A phenylalanine on one of the target's helices offers a flat, nonpolar ring to any binder that approaches this site, with isoleucines and charged side chains nearby. The target is a winged helix DNA-binding domain-containing protein from Thermofilum, possibly just one domain of it, and the binder is a 116-residue nanobody. All structures and binding effects here are model predictions, and experiments might show something different.

Target sequence: MHKTNDVAYLLRNLNSELFNSKRFMIVSLLYIFGKMKLSELRKILDLSWGDLDTHIKKLVEQGYVELWKEPGEKKVLETVAYLTEKGRQEYEKLYDVLRAISSQIETK

Starting nanobody: QVQLVESGGGLVQPRGSLRLSCAASGFTFSSVAMSWYRQAPGKEREMVSTINKFGNLTNYSDSVKGRFTISRDNAKNTVYLHMNSLKPEDTAVYYCNARIPKEDPWGQGTQVTVSS

Predicted structure:
């Protein structure tokens, strides 16, 4: 049985789609706060719409995020993002790798 | 049936304080993040603050950061908004919202009026 304490193995198996700075922040917000409107994500993370759209599309392509529409003000539909079960599981796996590496940080 | 009932609004003078409450039922409250929104006359509803299911991680809009505090009591199925240093621009109807996937439950809100 391979151990999860093999550093080279852990680093090679980091989920590169989630271990992107922008996508990590997006998924972290969705994990912490649940579903979020794209407008809320953009404001909290101070992203351009183009950056947000690019990263959301990649997360949807990988099956980590789903989008749905809900009624907004003035008859405008708003797009809402949430983590899929696959997205939640992959985020937790990534966090487990980071925790294993961070065990070198002295706790007080 | 998800139900959200806001209370605690009222008329207050500038620099005053209020505490809003939102009683929730019809879902597992402790498994869901909660938010406060507000809508001033003629404006779109905007997010004010959000709190995770454990109550230990929060976010605030820039307009209220440092003045408002969100908290929750999972034993009472209630989320709170403590508002300090109130300004006339905080005048709005305040709504709580449960961040349930593919649902969008809203209550009737509670009016906060800060005299100018």
């Amino acid at each position: 049985m391979h151990k999860t304490n093999d550093v080279a193995y852990l680093l090679r198996n980091l989920n590169s789609e989630l271990f992107n700075s922008k996508r990590f922040m997006i998924v972290s917000l969705l994990y912490i706060f649940g579903k979020m409107k794209l407008s809320e994500l953009r404001k909290i993370l101070d992203l351009s719409w183009g950056d947000l759209d690019t990263h959301i599309k990649k997360l949807v392509e990988q099956g980590y995020v789903e989008l749905w529409k809900e009624p907004g003000e003035k008859k405008v539909l708003e797009t809402v993002a949430y983590l899929t079960e696959k997205g939640r599981q992959e985020y937790e796996k990534l966090y487990d790798v980071l925790r294993a590496i961070s065990s070198q940080i002295e706790t007080k | 049936q998800v139900q959200l009932v806001e209370s605690g609004g009222g008329l207050v003078q500038p620099r005053g304080s209020l505490r809003l409450s939102c009683a929730a039922s019809g879902f597992t409250f402790s498994s869901v993040a909660m938010s406060w929104y507000r809508q001033a006359p003629g404006k779109e509803r905007e997010m004010v603050s959000t709190i995770n299911k454990f109550g230990n991680l929060t976010n605030y809009s820039d307009s209220v950061k440092g003045r408002f505090t969100i908290s929750r009591d999972n034993a009472k199925n209630t989320v709170y908004l403590h508002m300090n240093s109130l300004k006339p621009e905080d005048t709005a109807v305040y709504y709580c919202n449960a961040r349930i996937p593919k649902e969008d439950p809203w209550g009737q809100g509670t009016q906060v009026t800060v005299s100018s």

Numbering runs sequentially along each chain, not by an antibody scheme, and every substitution is in the nanobody. The ring is target Phe33. At the start, nanobody Ala33 in CDR1 and Thr50, Asn52 and Asn59 in CDR2 gather around it, while Leu57 rests on target Ile32. From CDR3, Arg99 reaches target Glu40, and the loop makes backbone hydrogen bonds with target Lys35. The framework also takes part, with Tyr37 and Met47 meeting target Glu40, and Gln39, Glu44 and Arg45 meeting target Glu73.

Log: mutant L57Y with D104E against the starting design, predicted much worse. Leu57 in CDR2 lies against target Ile32, and Asp104 in CDR3 sits beside the like charge of target Glu70. The mutant has no reliable placement on the target. Tyrosine may be too broad for the first spot, and glutamate keeps the negative charge at the second, but the effects cannot be separated.

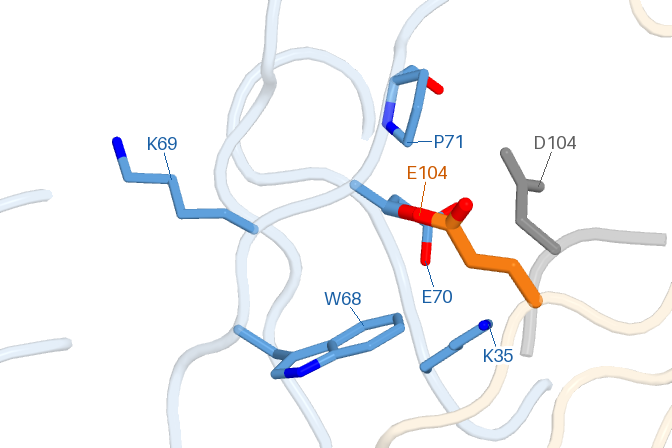
D104E near target Lys35, Trp68, Glu70 and Pro71, with the old side chain gray, the new one orange and target residues blue. Dashes in these pictures mark polar contacts in a single prediction; the description keeps to bonds found in a majority of the models.

Predicted binding strength for T58S with R99M is far lower than for the best design so far. Thr58 in CDR2 only grazes target Phe33, whereas Arg99 forms a salt bridge with target Glu40, hydrogen bonds to the backbone of target Phe33 and Lys35, and leans on Lys35. No dependable complex emerges. Methionine has length but neither the charge nor the hydrogen-bond donors of arginine, making it the likelier cause.

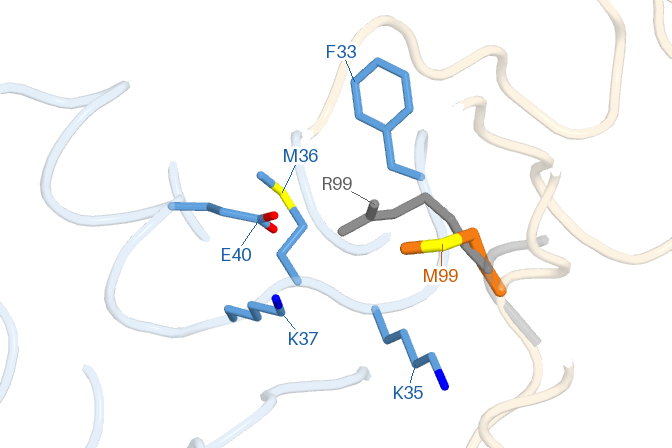
R99M with target Phe33, Lys35 and Glu40.

Under T50L with R99D, interaction with the target is expected to be strongly disfavoured. Thr50 sits against target Phe33 in the parent, but the mutant's position is uncertain. Aspartate would bring a negative charge toward target Glu40 and the backbone oxygens that arginine serves. Leucine may also crowd the ring.

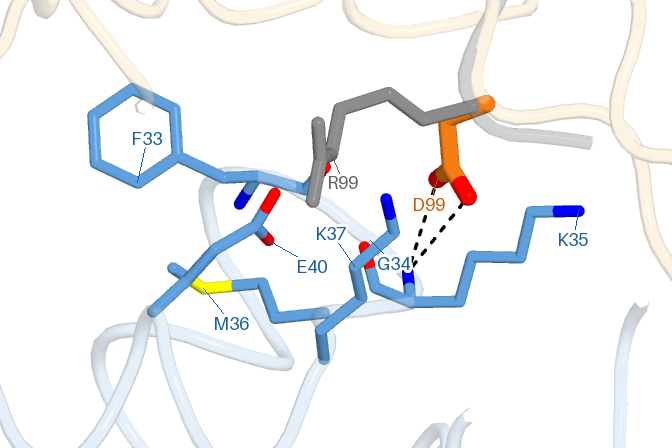
R99D with target Phe33, Lys35 and Glu40.

Looking at I51F with L57N today. Predicted call: greatly reduces binding. Ile51 in CDR2 has little contact with target Phe33, and the mutant finds no settled arrangement. Position 51 usually points into a nanobody's core, so a ring there could distort the loop. Asparagine, meanwhile, is a polar substitute for the leucine covering target Ile32.

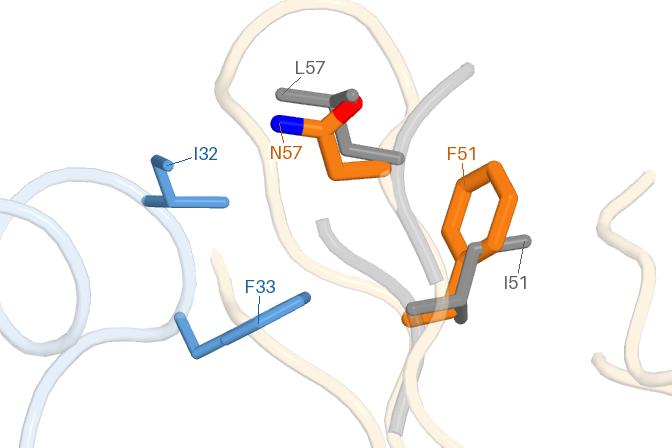
L57N and I51F, laid onto the earlier design's pose, with target Ile32 and Phe33.

Log: N59L with K102V against the best design so far, predicted about equivalent. Asn59 touches target Phe33 and Ile44, and leucine keeps only the ring. In CDR3, Lys102 has a salt bridge with target Glu66 and lies along target Trp68 and Tyr82, while valine merely brushes target Lys35. Nanobody Asp104 also comes off target Glu70. The lysine's contacts look dispensable, unless gains elsewhere conceal their loss. The starting design stays.

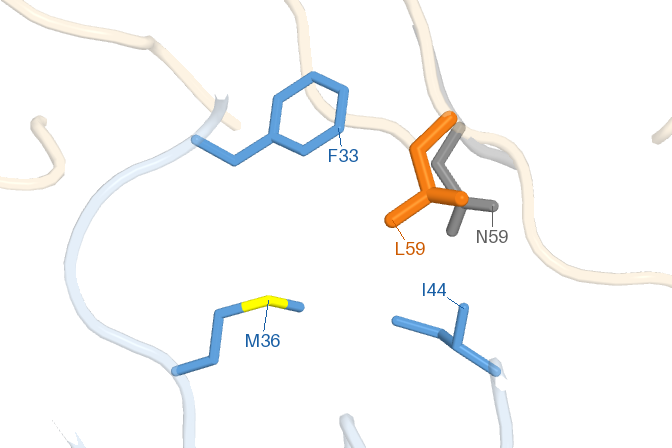
N59L with target Phe33, Met36 and Ile44.

Binding for L57M with R99S is predicted to be weaker than for the best design so far, and the complex is poorly defined. Methionine keeps a greasy side chain at the position facing target Ile32, but serine is too short and uncharged to replace the arginine's link to target Glu40. That loss is a plausible cause, though it is not isolated.

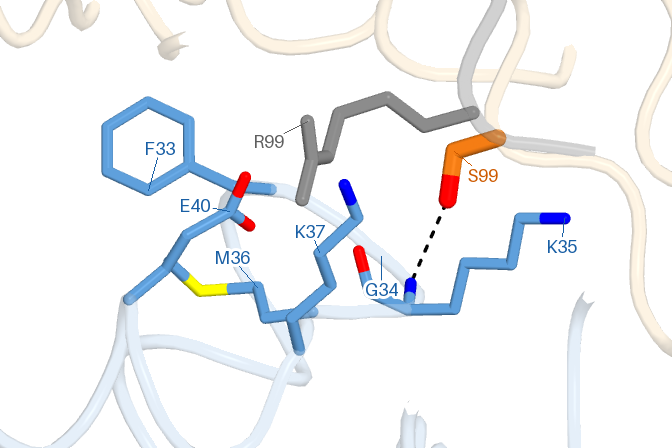
R99S with target Phe33, Lys35 and Glu40.

Under P101A with K102R, the modelled interaction is heavily disfavoured. Pro101 in CDR3 scarcely reaches target Tyr82, and arginine preserves the charge that Lys102 presents to target Glu66, yet no credible binding mode remains. The old contacts do not explain this. Since valine is tolerated at 102, one inference is that the rigid proline helps shape the loop, although arginine's bulk could matter too.

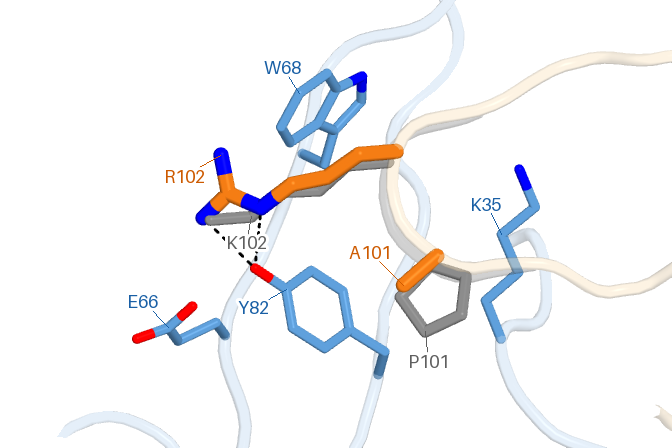
K102R and P101A with target Lys35, Glu66, Trp68 and Tyr82.

Next is E103D with D104L. Predicted call: does essentially nothing to binding. Leu104 removes an acid from beside target Glu70 and makes no lasting contact, but Asp103 now lies against that same glutamate, so the repulsion seems just to move. The backbone hydrogen bond to target Lys35 passes from nanobody position 103 to Lys102, which leaves target Tyr82, and Arg99 gains contact with target Phe33. Neither substitution is kept.

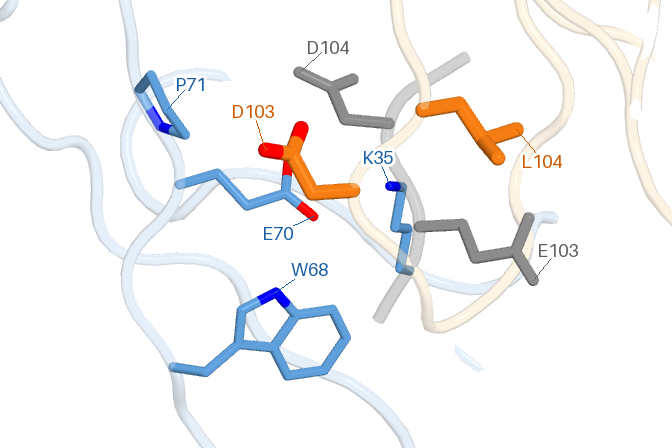
E103D and D104L with target Lys35, Trp68, Glu70 and Pro71.

Log: A33M with N59L against the best design so far, predicted worse. Nanobody Ala33 and Asn59 both touch target Phe33, and their replacements give no trustworthy pose. Leu59 has already appeared in a neutral mutant, so suspicion falls on methionine, which may fill space that the target's ring needs.

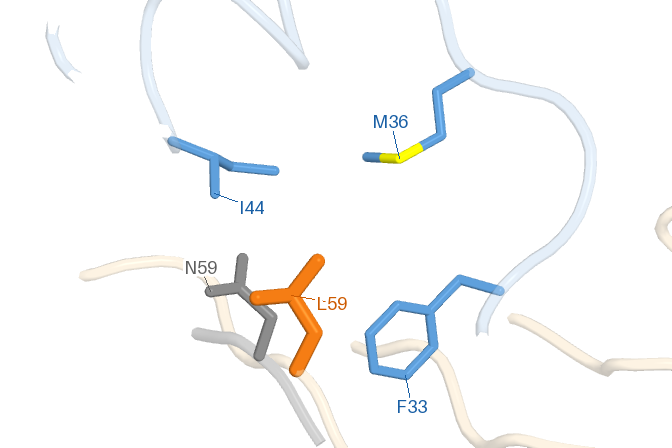
N59L with target Phe33, Met36 and Ile44.

Predicted binding strength for E103W with D104Q is higher than for the best design so far. Glu103 contributes a backbone hydrogen bond to target Lys35, whereas tryptophan lays its broad ring against target Glu70 and Pro71. Gln104 has no persistent contact. Nanobody Lys102 picks up a backbone bond to Lys35 and again leaves target Tyr82. Removing both acids near Glu70 and covering a proline with an aromatic ring could each help. The pair is carried forward in the new best design so far.

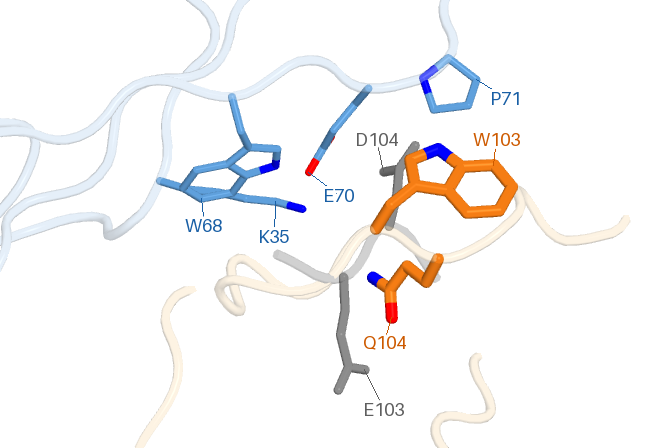
E103W and D104Q with target Lys35, Trp68, Glu70 and Pro71.

Under I51N with I100Y, interaction is expected to be strongly disfavoured relative to that new design. Ile51 is marginal to target Phe33, and Ile100 in CDR3 binds target Lys35 through its backbone, which tyrosine could do in principle. Even so, the mutant cannot be placed with confidence. Both isoleucines may support the shape of their loops, an effect that direct contacts would not reveal.

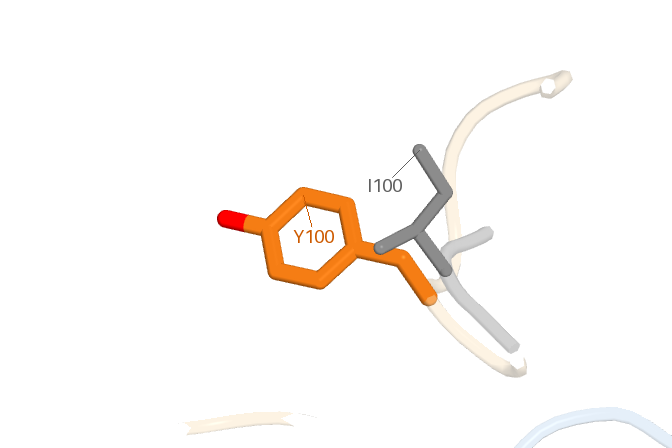
I100Y, laid onto the earlier design's pose, with no target residue close enough to be drawn.

Looking at A33Y with I51W. Predicted call: sharply reduces binding. Large aromatic groups replace the small alanine against target Phe33 and the isoleucine at its fringe, and no convincing complex forms. As with methionine, a bigger residue at nanobody position 33 may obstruct the ring, while tryptophan could strain CDR2.

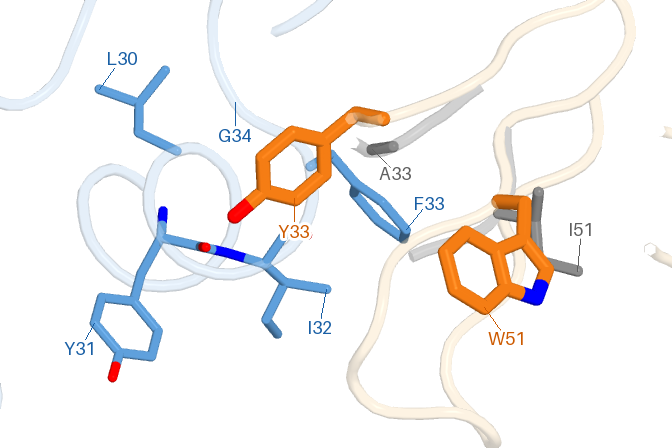
A33Y and I51W, laid onto the earlier design's pose, with target Tyr31, Ile32 and Phe33.

Log: N52L with L57I against the best design so far, predicted much worse. Asn52 touches target Ile32 and Phe33, and Leu57 touches Ile32. Both replacements are hydrophobic, like this patch, yet the pose becomes unreliable. Shape may count for more than greasiness here, since isoleucine branches closer to the backbone and leucine lacks the amide with which asparagine can brace a turn.

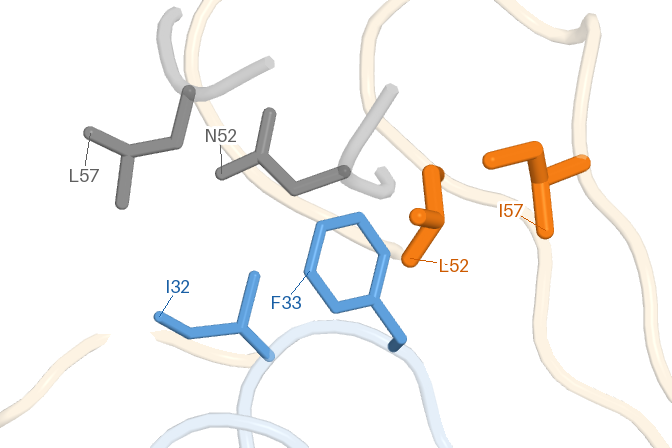
N52L and L57I with target Ile32 and Phe33.

Modelled binding for L57A with I100F is far weaker than for the best design so far, with no clear placement. Alanine probably falls short of target Ile32. Phenylalanine puts another ring on the position whose backbone binds target Lys35, and might displace that backbone. Either could account for the drop.

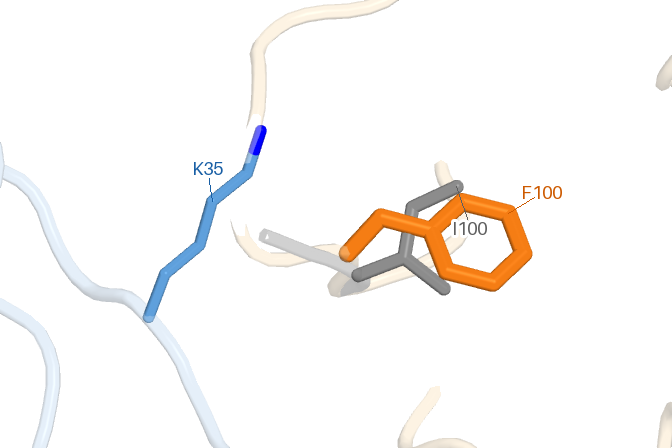
I100F, laid onto the earlier design's pose, with target Lys35.

Under T50P with L57T, the predicted interaction is severely disfavoured. The parent's contacts with target Phe33 and Ile32 give way to an unresolved complex. Proline removes a backbone hydrogen-bond donor from the strand entering CDR2, and threonine offers Ile32 less nonpolar surface than leucine does.

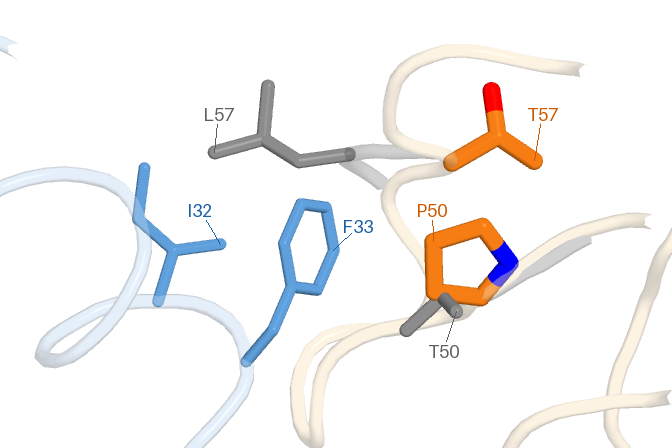
L57T and T50P, laid onto the earlier design's pose, with target Ile32 and Phe33.

Today's mutant is K102N with W103G. Predicted call: greatly reduces binding. Lys102 supplies a backbone bond to target Lys35, and Trp103 covers target Glu70 and Pro71. The mutant has no assured pose. Glycine removes the ring and adds flexibility. Because earlier designs manage without tryptophan, a loosened CDR3 may matter as much as the lost surface, and asparagine could contribute.

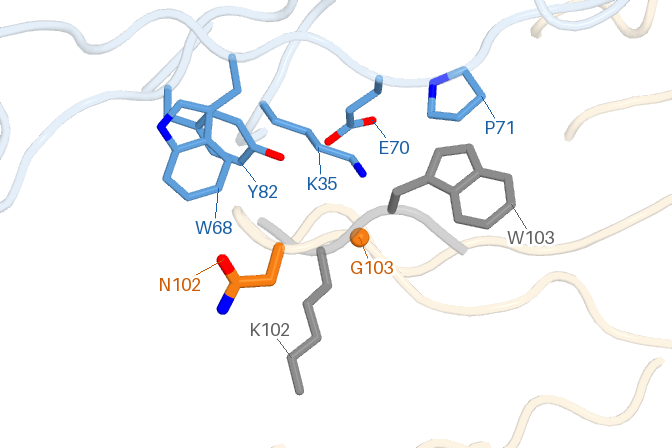
W103G and K102N with target Lys35, Trp68, Glu70, Pro71 and Tyr82.

Log: T50A with R99G against the best design so far, predicted worse. Ala50 still touches target Phe33, as threonine does. Gly99 only skims target Phe33, Gly34 and Lys35, so the arginine's hydrogen bonds and its salt bridge to target Glu40 are gone. Nanobody Asn52 also slips off the ring. The missing arginine is the likeliest explanation, consistent with the other substitutions at 99.

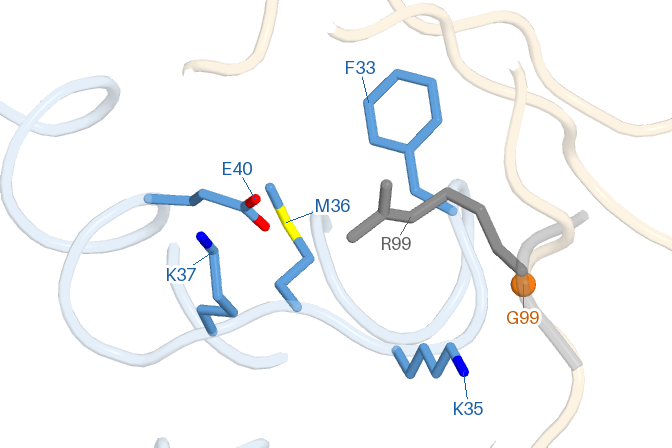
R99G with target Phe33, Lys35 and Glu40.

Binding strength for T58W with N59Y is predicted to be higher than for the best design so far. Tyr59 meets target Phe33 and Ile44, as asparagine does, but brings an aromatic face suited to these nonpolar residues. Trp58, like threonine, hardly reaches Phe33. Elsewhere, nanobody Met47 loses target Ile44, Asn52 loses target Ile32, and Lys102 loses its backbone bond to target Lys35. A closer fit by tyrosine is plausible, but the contacts do not establish it, and the credit belongs to the pair. Both are kept.

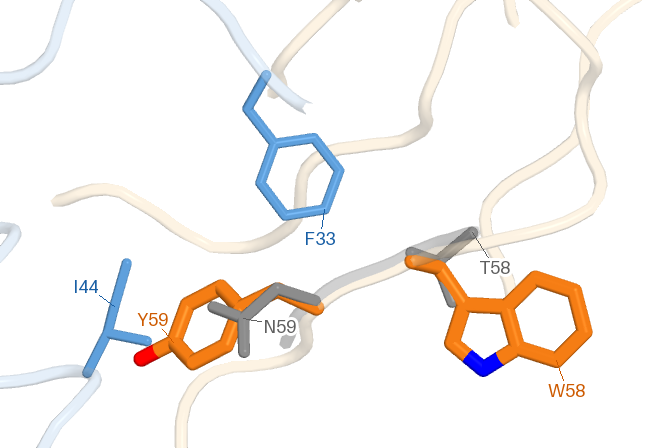
N59Y and T58W with target Phe33 and Ile44.

The best design overall carries T58W, N59Y, E103W and D104Q. It is predicted to bind far better than the start, with moderate confidence in the modelled interface.

Final nanobody: QVQLVESGGGLVQPRGSLRLSCAASGFTFSSVAMSWYRQAPGKEREMVSTINKFGNLWYYSDSVKGRFTISRDNAKNTVYLHMNSLKPEDTAVYYCNARIPKWQPWGQGTQVTVSS

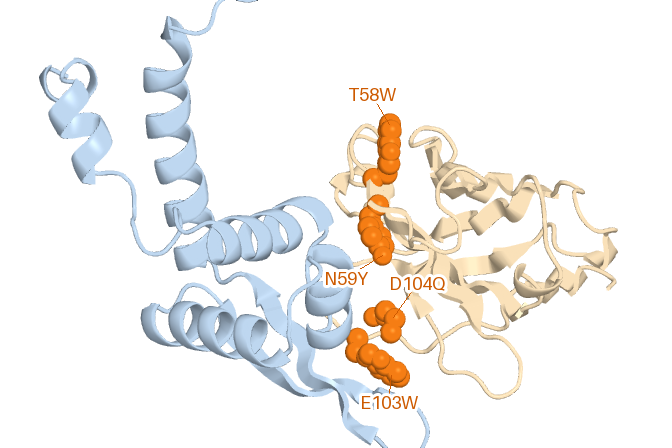
The whole final complex, with the target pale blue, the binder pale orange and side chains that differ from the start as orange spheres.

For this target, the predictions favour a close-fitting cradle around Phe33: nanobody Ala33, a small residue at 50, Asn52, and aromatic Tyr59 extending to target Ile44, accompanied by Trp58. Leucine is the preferred partner for target Ile32, since every mutant replacing Leu57 scores worse, although always with a second substitution. Nanobody position 99 wants arginine's reach, charge and hydrogen-bond donors for target Glu40 and the backbone of Phe33 and Lys35.

Further along CDR3, the predictions favour keeping Ile100 and Pro101, whose backbone binds target Lys35 in the final model, with the proline also engaging target Tyr82. A broad aromatic at 103 and a neutral residue at 104 suit the region around target Glu70 and Pro71. The framework contacts with target Glu40 and Glu73 persist but are untested. The changes to avoid, on these predictions, are bulk at nanobody position 33, rings at 100, replacement of Ile51 or Arg99, acids facing target Glu70, and substitutions likely to loosen CDR3.